Designing a nanobody against an FtsZ C-terminal domain-containing protein

The target was a protein from Arcobacteraceae annotated as containing the C-terminal domain of the cell division protein FtsZ. The binder was a nanobody.

Target sequence: MNENIIVDDADYKTILSKGGRVERFSGSFHNNDSEESVLKPIMNDLKYAKGLLVKFTLSNEDLSLGDIEKFMIKINEITNKDAAIIFGVYYEDLKAGTFKCDILISGLPEN

Starting nanobody: DVQLVESGGGLVNPGGSLRLSCAASGRLSGLTTMGWFRQAPGKEREFVVAINGFGSIDDAVSLEGRFTISRDNAKNTVYLQINSLRPEDTAVYYCASSNKILIGVGPNEELYKYWGQGTLVTVSS

In silico complex, binder last:
């Protein structure tokens, strides 16, 4: 059985301490979706963010950490090089092959 | 419940080199961040270097590349290679691990859940 990588209050404090504008992103995806298609709605925000708290929730039927590793790598590649990024990983009874992604984005410039 | 055990400390001459090891037991994801901190007598503990499962390294700028971290996931072990040792490097060196995947927050001690008991490095003056 896969073990959760839990996000706690200290993690939220670290990310929210970056100040600036805060945005949230949530979505449900298949592990075969391309990194680009998953991240397209927030691509610009990632470029300017100072902090990210990224929560993946994986189908406990068939997914493991290795199945979503490509998304973590892509997030690291496109996100502001000075940003702090914290990943959490959870498992739930979801449809096979699917995962949820919830991202808190902080330190964004004002509109 | 992860346990971290450091080894490889000892007495060394200035200019010498030393390799520290930190073996982790228990369940620890290969993607979590592991790092090294040190505490010299009478000083606050300070960050040395960290590596995550993607190979990304976060190191203390003041140490100017004399400290190199590596990871052997098959042995669940990280290493700290210390070169060109100086008397001011004398400290207890601690291995630490988070239960999280961290980028850009390696120096933040409060994000490390598991800590070893430390290994003493003494550089003769």
């Amino acid at each position: 059985m896969n073990e959760n990588i839990i996000v706690d209050d200290a993690d939220y404090k670290t990310i929210l301490s970056k100040g600036g504008r805060v945005e949230r992103f949530s979505g449900s995806f298949h592990n075969n979706d391309s990194e680009e298609s998953v991240l397209k709605p927030i691509m610009n925000d990632l470029k300017y963010a100072k902090g990210l708290l990224v929560k993946f929730t994986l189908s406990n039927e068939d997914l493991s950490l290795g199945d979503i590793e490509k998304f973590m790598i892509k997030i690291n590649e496109i996100t502001n090089k000075d940003a702090a990024i914290i990943f959490g990983v959870y498992y739930e009874d979801l449809k096979a092959g699917t995962f949820k992604c919830d991202i808190l984005i902080s330190g964004l410039p004002e509109n | 419940d992860v346990q971290l055990v450091e080894s490889g400390g000892g007495l060394v001459n200035p200019g010498g080199s030393l390799r520290l090891s930190c073996a982790a037991s228990g369940r620890l994801s290969g993607l979590t961040t592991m790092g090294w901190f040190r505490q010299a007598p009478g000083k606050e503990r300070e960050f040395v270097v960290a590596i995550n499962g993607f190979g990304s390294i976060d190191d203390a700028v003041s140490l100017e590349g004399r400290f190199t971290i590596s990871r052997d996931n098959a042995k669940n072990t990280v290493y700290l290679q210390i070169n060109s040792l100086r008397p001011e490097d004398t400290a207890v060196y601690y291995c630490a691990s988070s239960n999280k995947i961290l980028i850009g927050v390696g120096p933040n001690e409060e994000l490390y859940k598991y800590w070893g008991q430390g290994t003493l490095v003494t550089v003769s003056s």

Residues are numbered sequentially along each chain, without an antibody numbering scheme. The target's site included a strand from Ala84 to Phe87, the loop leading into it, a helical face bearing Leu65, Glu69, Met72, Ile73 and Asn76, and an N-terminal stretch containing Ile5, Asp8, Ala10, Asp11 and Thr14. At the start, the binder's CDR3 lay along the strand and reached the N-terminal stretch, while CDR1 and CDR2 met the helical face.

All structures were computer models and all binding outcomes were predictions from them, with nothing measured. Each mutant was made from the running best, initially the starting nanobody, and compared with it. Mutations always refer to the binder.

1. Ile101Val, in CDR3, was predicted to be neutral and was not kept. Isoleucine had rested against the target's Ile5 and Phe87 and shared a main-chain hydrogen bond with Phe87. The shorter valine preserved both interactions with Phe87 but no longer reached Ile5, suggesting that this contact contributed little.

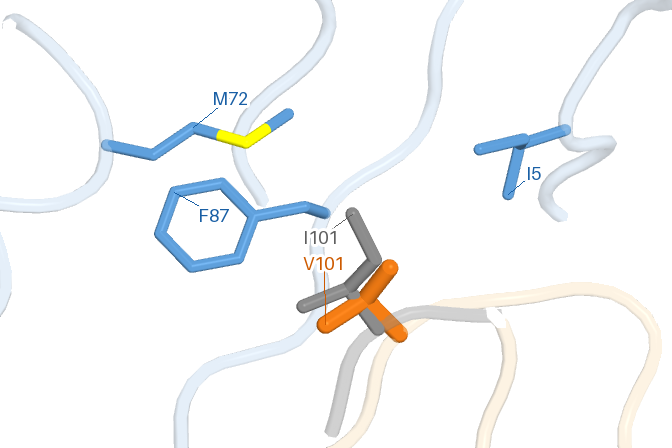
Ile101Val near the target's Ile5, Met72 and Phe87, with the old side chain in gray, the new one in orange and target residues in blue. Dashes in these pictures mark polar contacts in a single prediction; the discussion ignores those that don't recur across predictions.

2. Gly104Tyr, also in CDR3, scored below the running best and was dropped. Glycine had only grazed the target's Ala83 and Ala84. The mutant could not be placed reliably, so its contacts were unknown, but a large ring may have been hard to fit so near the start of the strand.

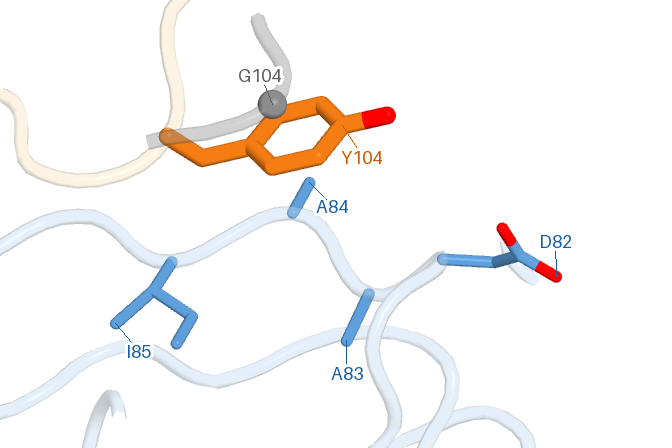
Gly104Tyr laid onto the earlier design's pose, beside the target's Asp82, Ala83, Ala84 and Ile85.

3. Gly104Thr was a poorer predicted binder and was set aside. Its position on the target was again uncertain. Threonine is much smaller than tyrosine, which hinted that even a modest side chain was unwelcome beside the target's Ala83 and Ala84.

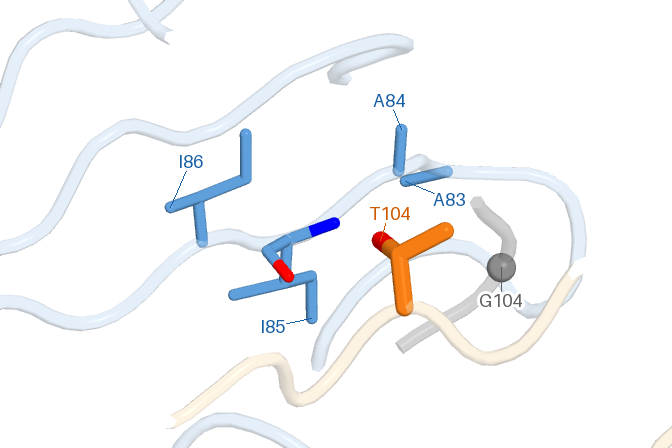
Gly104Thr superimposed on the earlier design's pose, with the target's Ala83, Ala84, Ile85 and Ile86.

4. Phe54Leu, in CDR2, was predicted to bind much more tightly and became the running best. Phenylalanine had lain across the target's Glu69, Met72 and Ile73, and leucine retained Glu69 and Met72. Elsewhere, the binder's Asn108 gained a hydrogen bond to the target's Thr14. A smaller, more flexible hydrophobic group may have let the whole nanobody settle better against the helix.

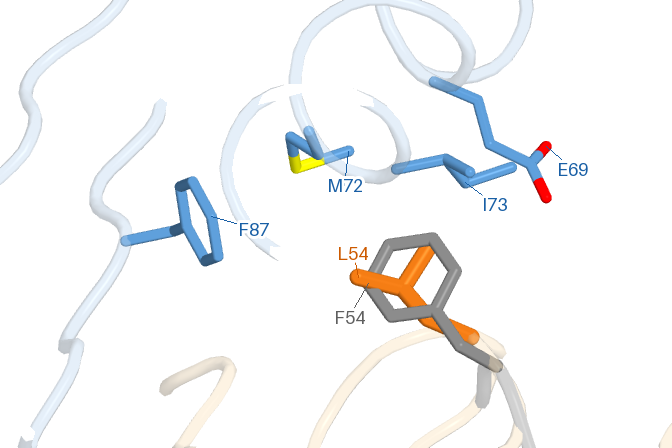
Phe54Leu among the target's Glu69, Met72, Ile73 and Phe87.

5. Gly104Asp scored far below the new running best and was discarded. Glycine had been in faint contact with the target's Ala83, whereas the mutant had no dependable placement. Added charge could have hurt, but the neutral replacements had also lost ground, so limited room or a need for glycine's flexibility seemed a more general explanation.

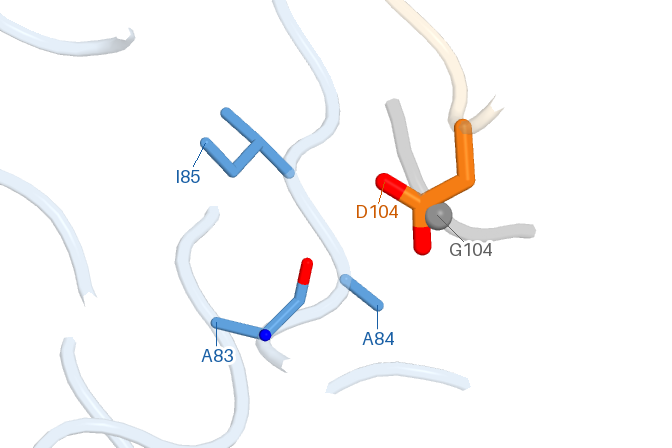
Gly104Asp next to the target's Ala83, Ala84 and Ile85.

6. Asn99Val, in CDR3, was predicted to be strongly deleterious and was rejected. Asparagine had merely brushed the target's Ile5 and Ile6, and modelling left the mutant's position unresolved. Such slight contacts did not explain so large a loss.

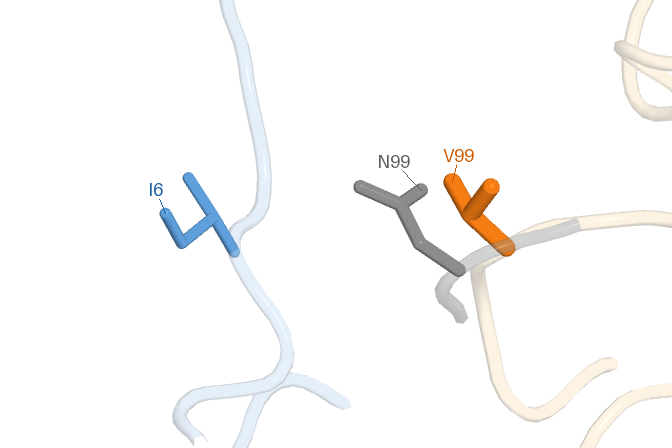
Asn99Val with the target's Ile6.

7. Ile103Tyr, in CDR3, was a much poorer predicted binder and was not adopted. Isoleucine had sat against the target's Asn76 and Ile85, with a main-chain hydrogen bond to Ile85. Tyrosine kept all of this and also reached the target's Phe87. The contacts thus gave no reason for the loss, though the long ring may have strained the fit between helix and strand.

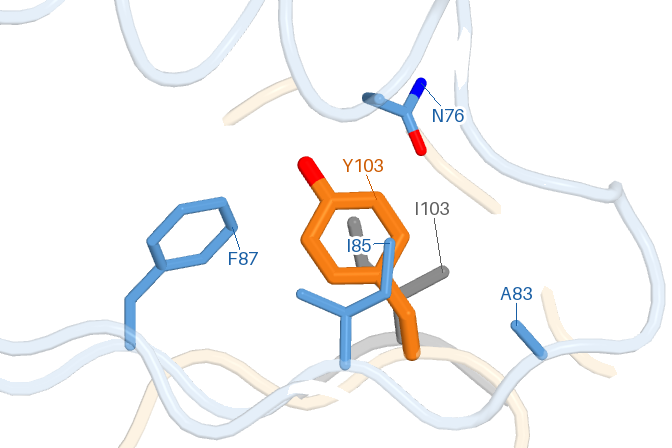
Ile103Tyr amid the target's Asn76, Ala83, Ile85 and Phe87.

8. Lys100Ile, in CDR3, was predicted to bind far more weakly, so lysine stayed. Lysine had formed salt bridges with the target's Asp8 and Asp11 while touching Ile5, Asp11 and Ile86. Isoleucine kept the packing and added the target's Val7, but could not pair with the acids. The binder's Lys113 took up a salt bridge to Asp8, while its Leu54 left Glu69 and its Asn108 lost the bond to Thr14. Extra hydrophobic contact was apparently no substitute for a well-placed positive charge.

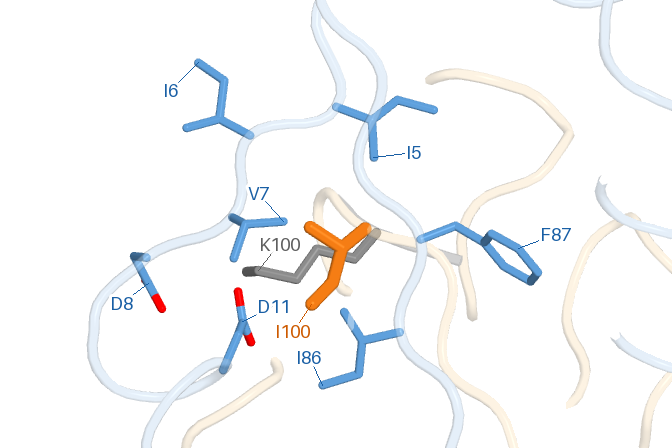
Lys100Ile with the target's Ile5, Val7, Asp8, Asp11 and Ile86 among the surrounding residues.

9. Leu111Val, in CDR3, scored below the running best and was not retained. Leucine had covered the target's Ala10 and Asp11, while valine only skimmed Thr14. The binder's Lys100 also lost contact with Ile86, and its Asn108 lost the hydrogen bond to Thr14. Valine was probably too short to support the loop against this small helix.

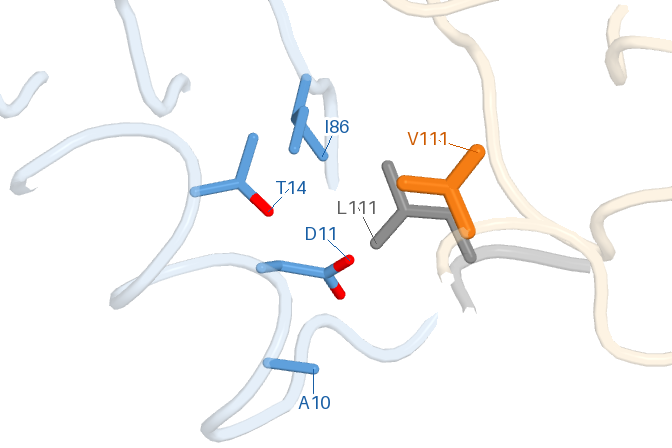
Leu111Val facing the target's Ala10, Asp11, Thr14 and Ile86.

10. Ile103Trp scored far below the running best and was abandoned. Where isoleucine had engaged the target's Asn76 and Ile85, tryptophan gave no trustworthy model of the complex. Together with tyrosine, it suggested that this position had little room for the largest aromatic rings.

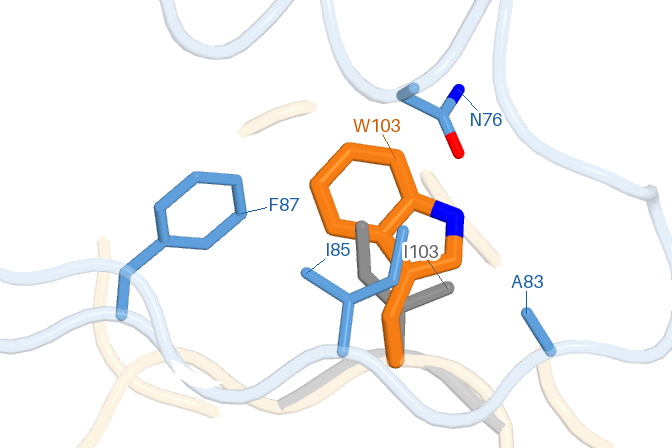
Ile103Trp near the target's Asn76, Ala83, Ile85 and Phe87.

11. Lys100Trp was predicted to be highly deleterious and was not carried forward. How the mutant sat on the target was unclear. Like isoleucine, tryptophan lacked the charge that had paired lysine with the target's Asp8 and Asp11, which plausibly accounted for both losses.

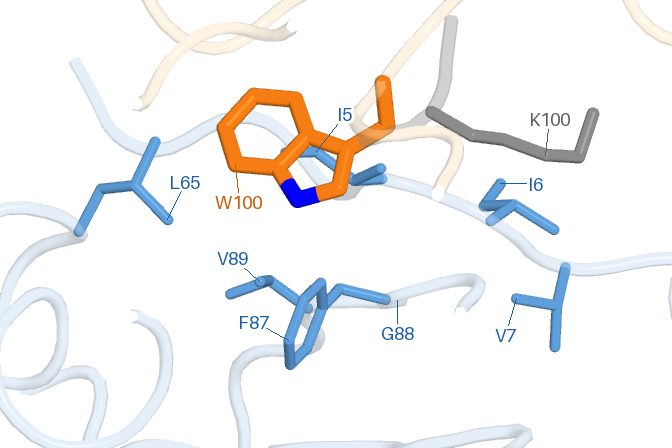
Lys100Trp overlaid on the earlier design's pose, with target residues including Ile5, Val7, Leu65 and Phe87.

12. Glu110Ile, in CDR3, was predicted to bind more weakly, and glutamate remained. Either side chain made only a glancing contact with the target's Ala10, and the binder's Leu111 even gained contact with Thr14. These contacts left the result unexplained, although a position at the rim of an interface may suit a polar residue.

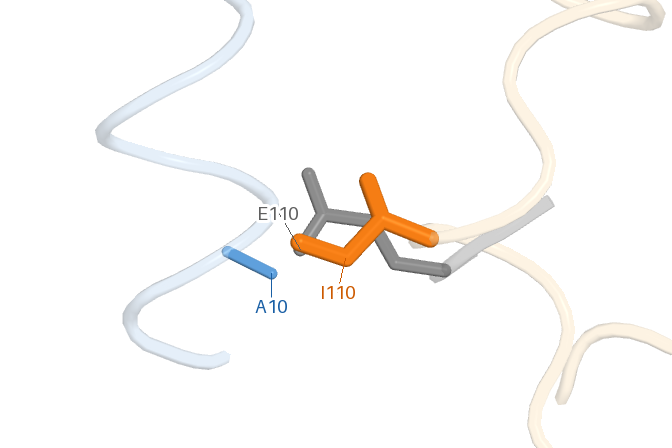
Glu110Ile beside the target's Ala10.

13. Ile103His was a much better predicted binder and became the running best, joining Phe54Leu. Histidine kept isoleucine's packing and main-chain hydrogen bond with the target's Ile85, gave up its contact with Asn76, and added a hydrogen bond to the backbone of the target's Lys81. The other loops shifted too. The binder's Leu31 moved from Leu65 to Glu69, its Thr32 met Phe87, its Asn52 bonded to Asn76, and its Leu54 left Glu69 and Met72. A compact polar ring could apparently fit where tyrosine and tryptophan did not, though the wider rearrangement may have supplied part of the gain.

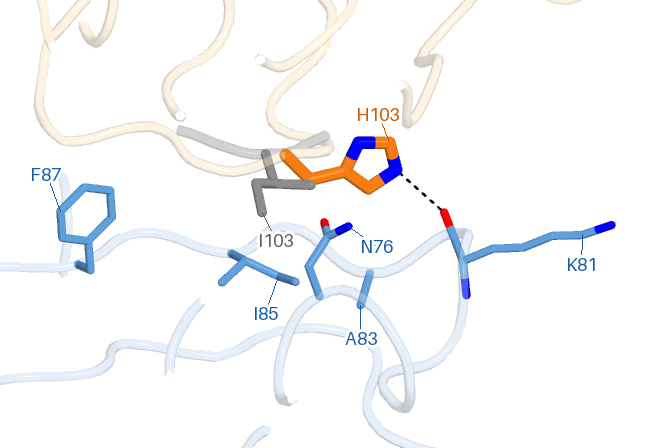
Ile103His with the target's Asn76, Lys81, Ala83, Ile85 and Phe87.

14. Ser56Ile, in CDR2, scored far below this running best and was dropped. Serine had hydrogen-bonded to the target's Asn76, which isoleucine's hydrocarbon side chain scarcely touched. The binder also lost the bond from Asn52 to Asn76 and the contacts of Leu31 with Glu69 and Thr32 with Phe87. Serine seemed to support a polar network that helped position both CDR1 and CDR2.

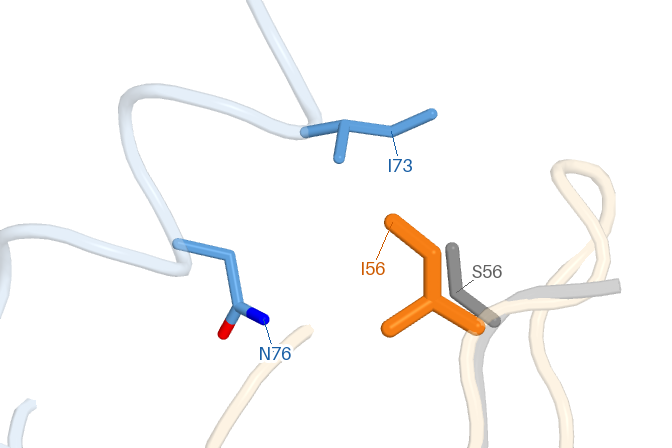
Ser56Ile near the target's Ile73 and Asn76, with the old binder laid onto the new pose.

15. Asn52Asp, in CDR2, was predicted to bind much more weakly and was rejected. The hydrogen bond to the target's Asn76 vanished, and aspartate found no lasting partner on the target. The binder's Leu31 slid back from Glu69 to Leu65, its Leu54 traded Ile73 for Glu69 and Met72, and its Thr32 left Phe87. Aspartate resembles asparagine in shape but is charged and cannot donate a side-chain hydrogen bond, and either difference could have undone the newer arrangement.

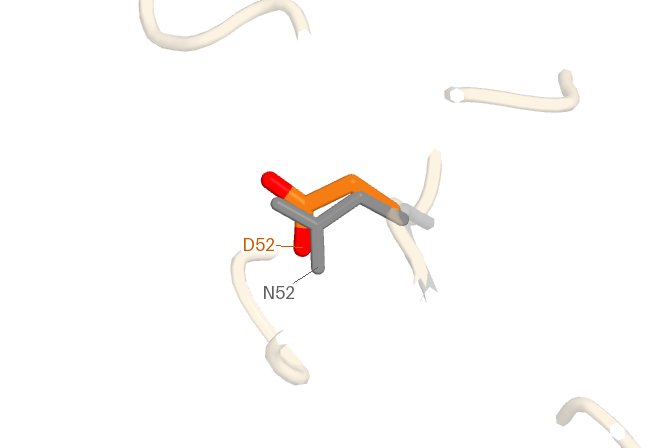
Asn52Asp with the old binder laid onto the new pose and no target residue close enough to draw.

16. Asn99Val, now made alongside His103, was again predicted to be strongly deleterious and was discarded. Asparagine had lightly touched the target's Ile5 and Phe87, and valine brushed only Ile5. The binder's Thr32 and Leu102 both lost Phe87, and its Asn52 lost Asn76, despite new contacts from Leu31 to Leu65 and Val105 to Ala84. With so little direct contact, Asn99 may have acted by shaping CDR3.

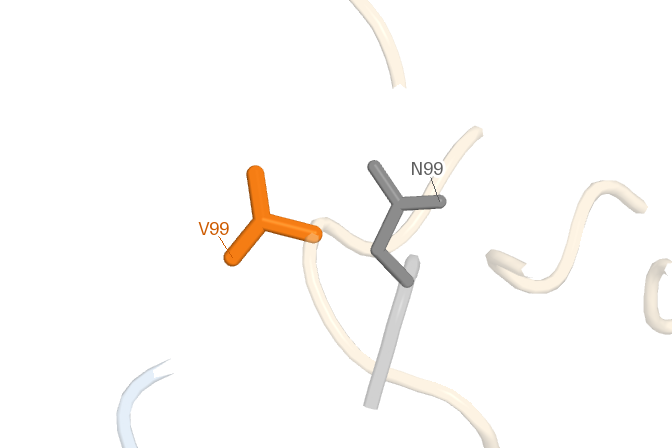
Asn99Val, with no target residue near enough to be shown.

17. Ser56Asn was a poorer predicted binder, so serine was kept. Asparagine preserved the hydrogen bond to the target's Asn76. The binder's Leu102 and His103 also engaged Asn76, and His103 leaned against Lys81. However, the binder's Asn52 lost its bond to Asn76, its Thr32 left Phe87, and its Leu111 left Ala10. Both replacements of serine had displaced Asn52, suggesting that small size mattered as well as polarity.

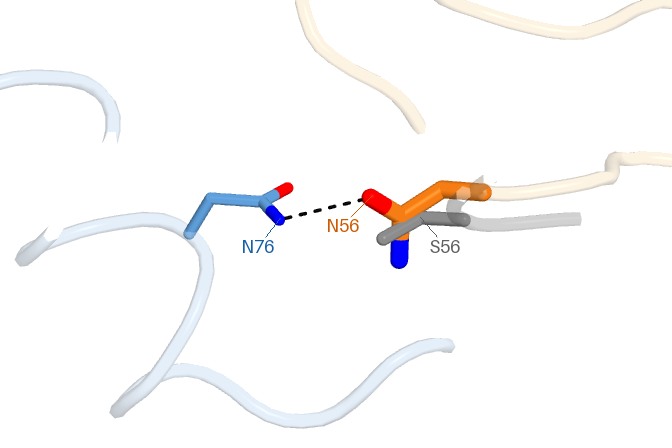
Ser56Asn beside the target's Asn76.

18. Gly104Val scored far below the running best and was not adopted. Glycine had skimmed the target's Ala83 and Ala84, but valine made no persistent contact. The binder's His103 switched its hydrogen bond from the backbone of Lys81 to that of Ala83, though it now rested against Lys81. The binder's Lys100 and Val105 both lost Ile86. A side chain here seemed to push the loop out of position.

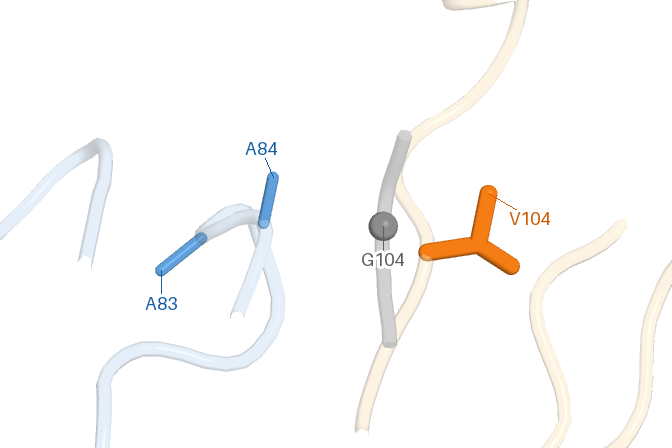
Gly104Val next to the target's Ala83 and Ala84.

The best design overall was mutant 13, which carried Phe54Leu and Ile103His. It was predicted to bind much more tightly than the starting nanobody, and its interface was modelled with confidence.

Final nanobody: DVQLVESGGGLVNPGGSLRLSCAASGRLSGLTTMGWFRQAPGKEREFVVAINGLGSIDDAVSLEGRFTISRDNAKNTVYLQINSLRPEDTAVYYCASSNKILHGVGPNEELYKYWGQGTLVTVSS

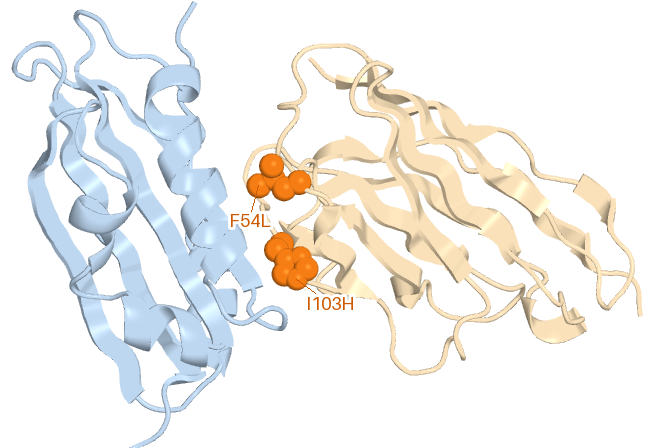
The final complex, with the target in pale blue, the binder in pale orange and the side chains that differ from the start as orange spheres.

The predictions favored a binder whose CDR3 paired with the target's strand. In the final model, the main chain of the binder's Lys100 bonded to Phe87, and those of Leu102 and His103 bonded to Ile85. Position 100 called for a positive side chain reaching the target's Asp8 and Asp11, and position 103 for a compact polar ring reaching the backbone of Lys81. Leucine at 111 had the length to cover the target's Ala10, Asp11 and Thr14. At the other helix, the models preferred leucine to phenylalanine at binder position 54, with neutral Asn52 and small, polar Ser56 both bonding to the target's Asn76.

The changes to avoid, by these predictions, were any tested replacement of Gly104, tyrosine or tryptophan at 103, hydrophobic residues at 99, 100 or 110, a shorter side chain at 111, a negative charge at 52, and a larger side chain at 56.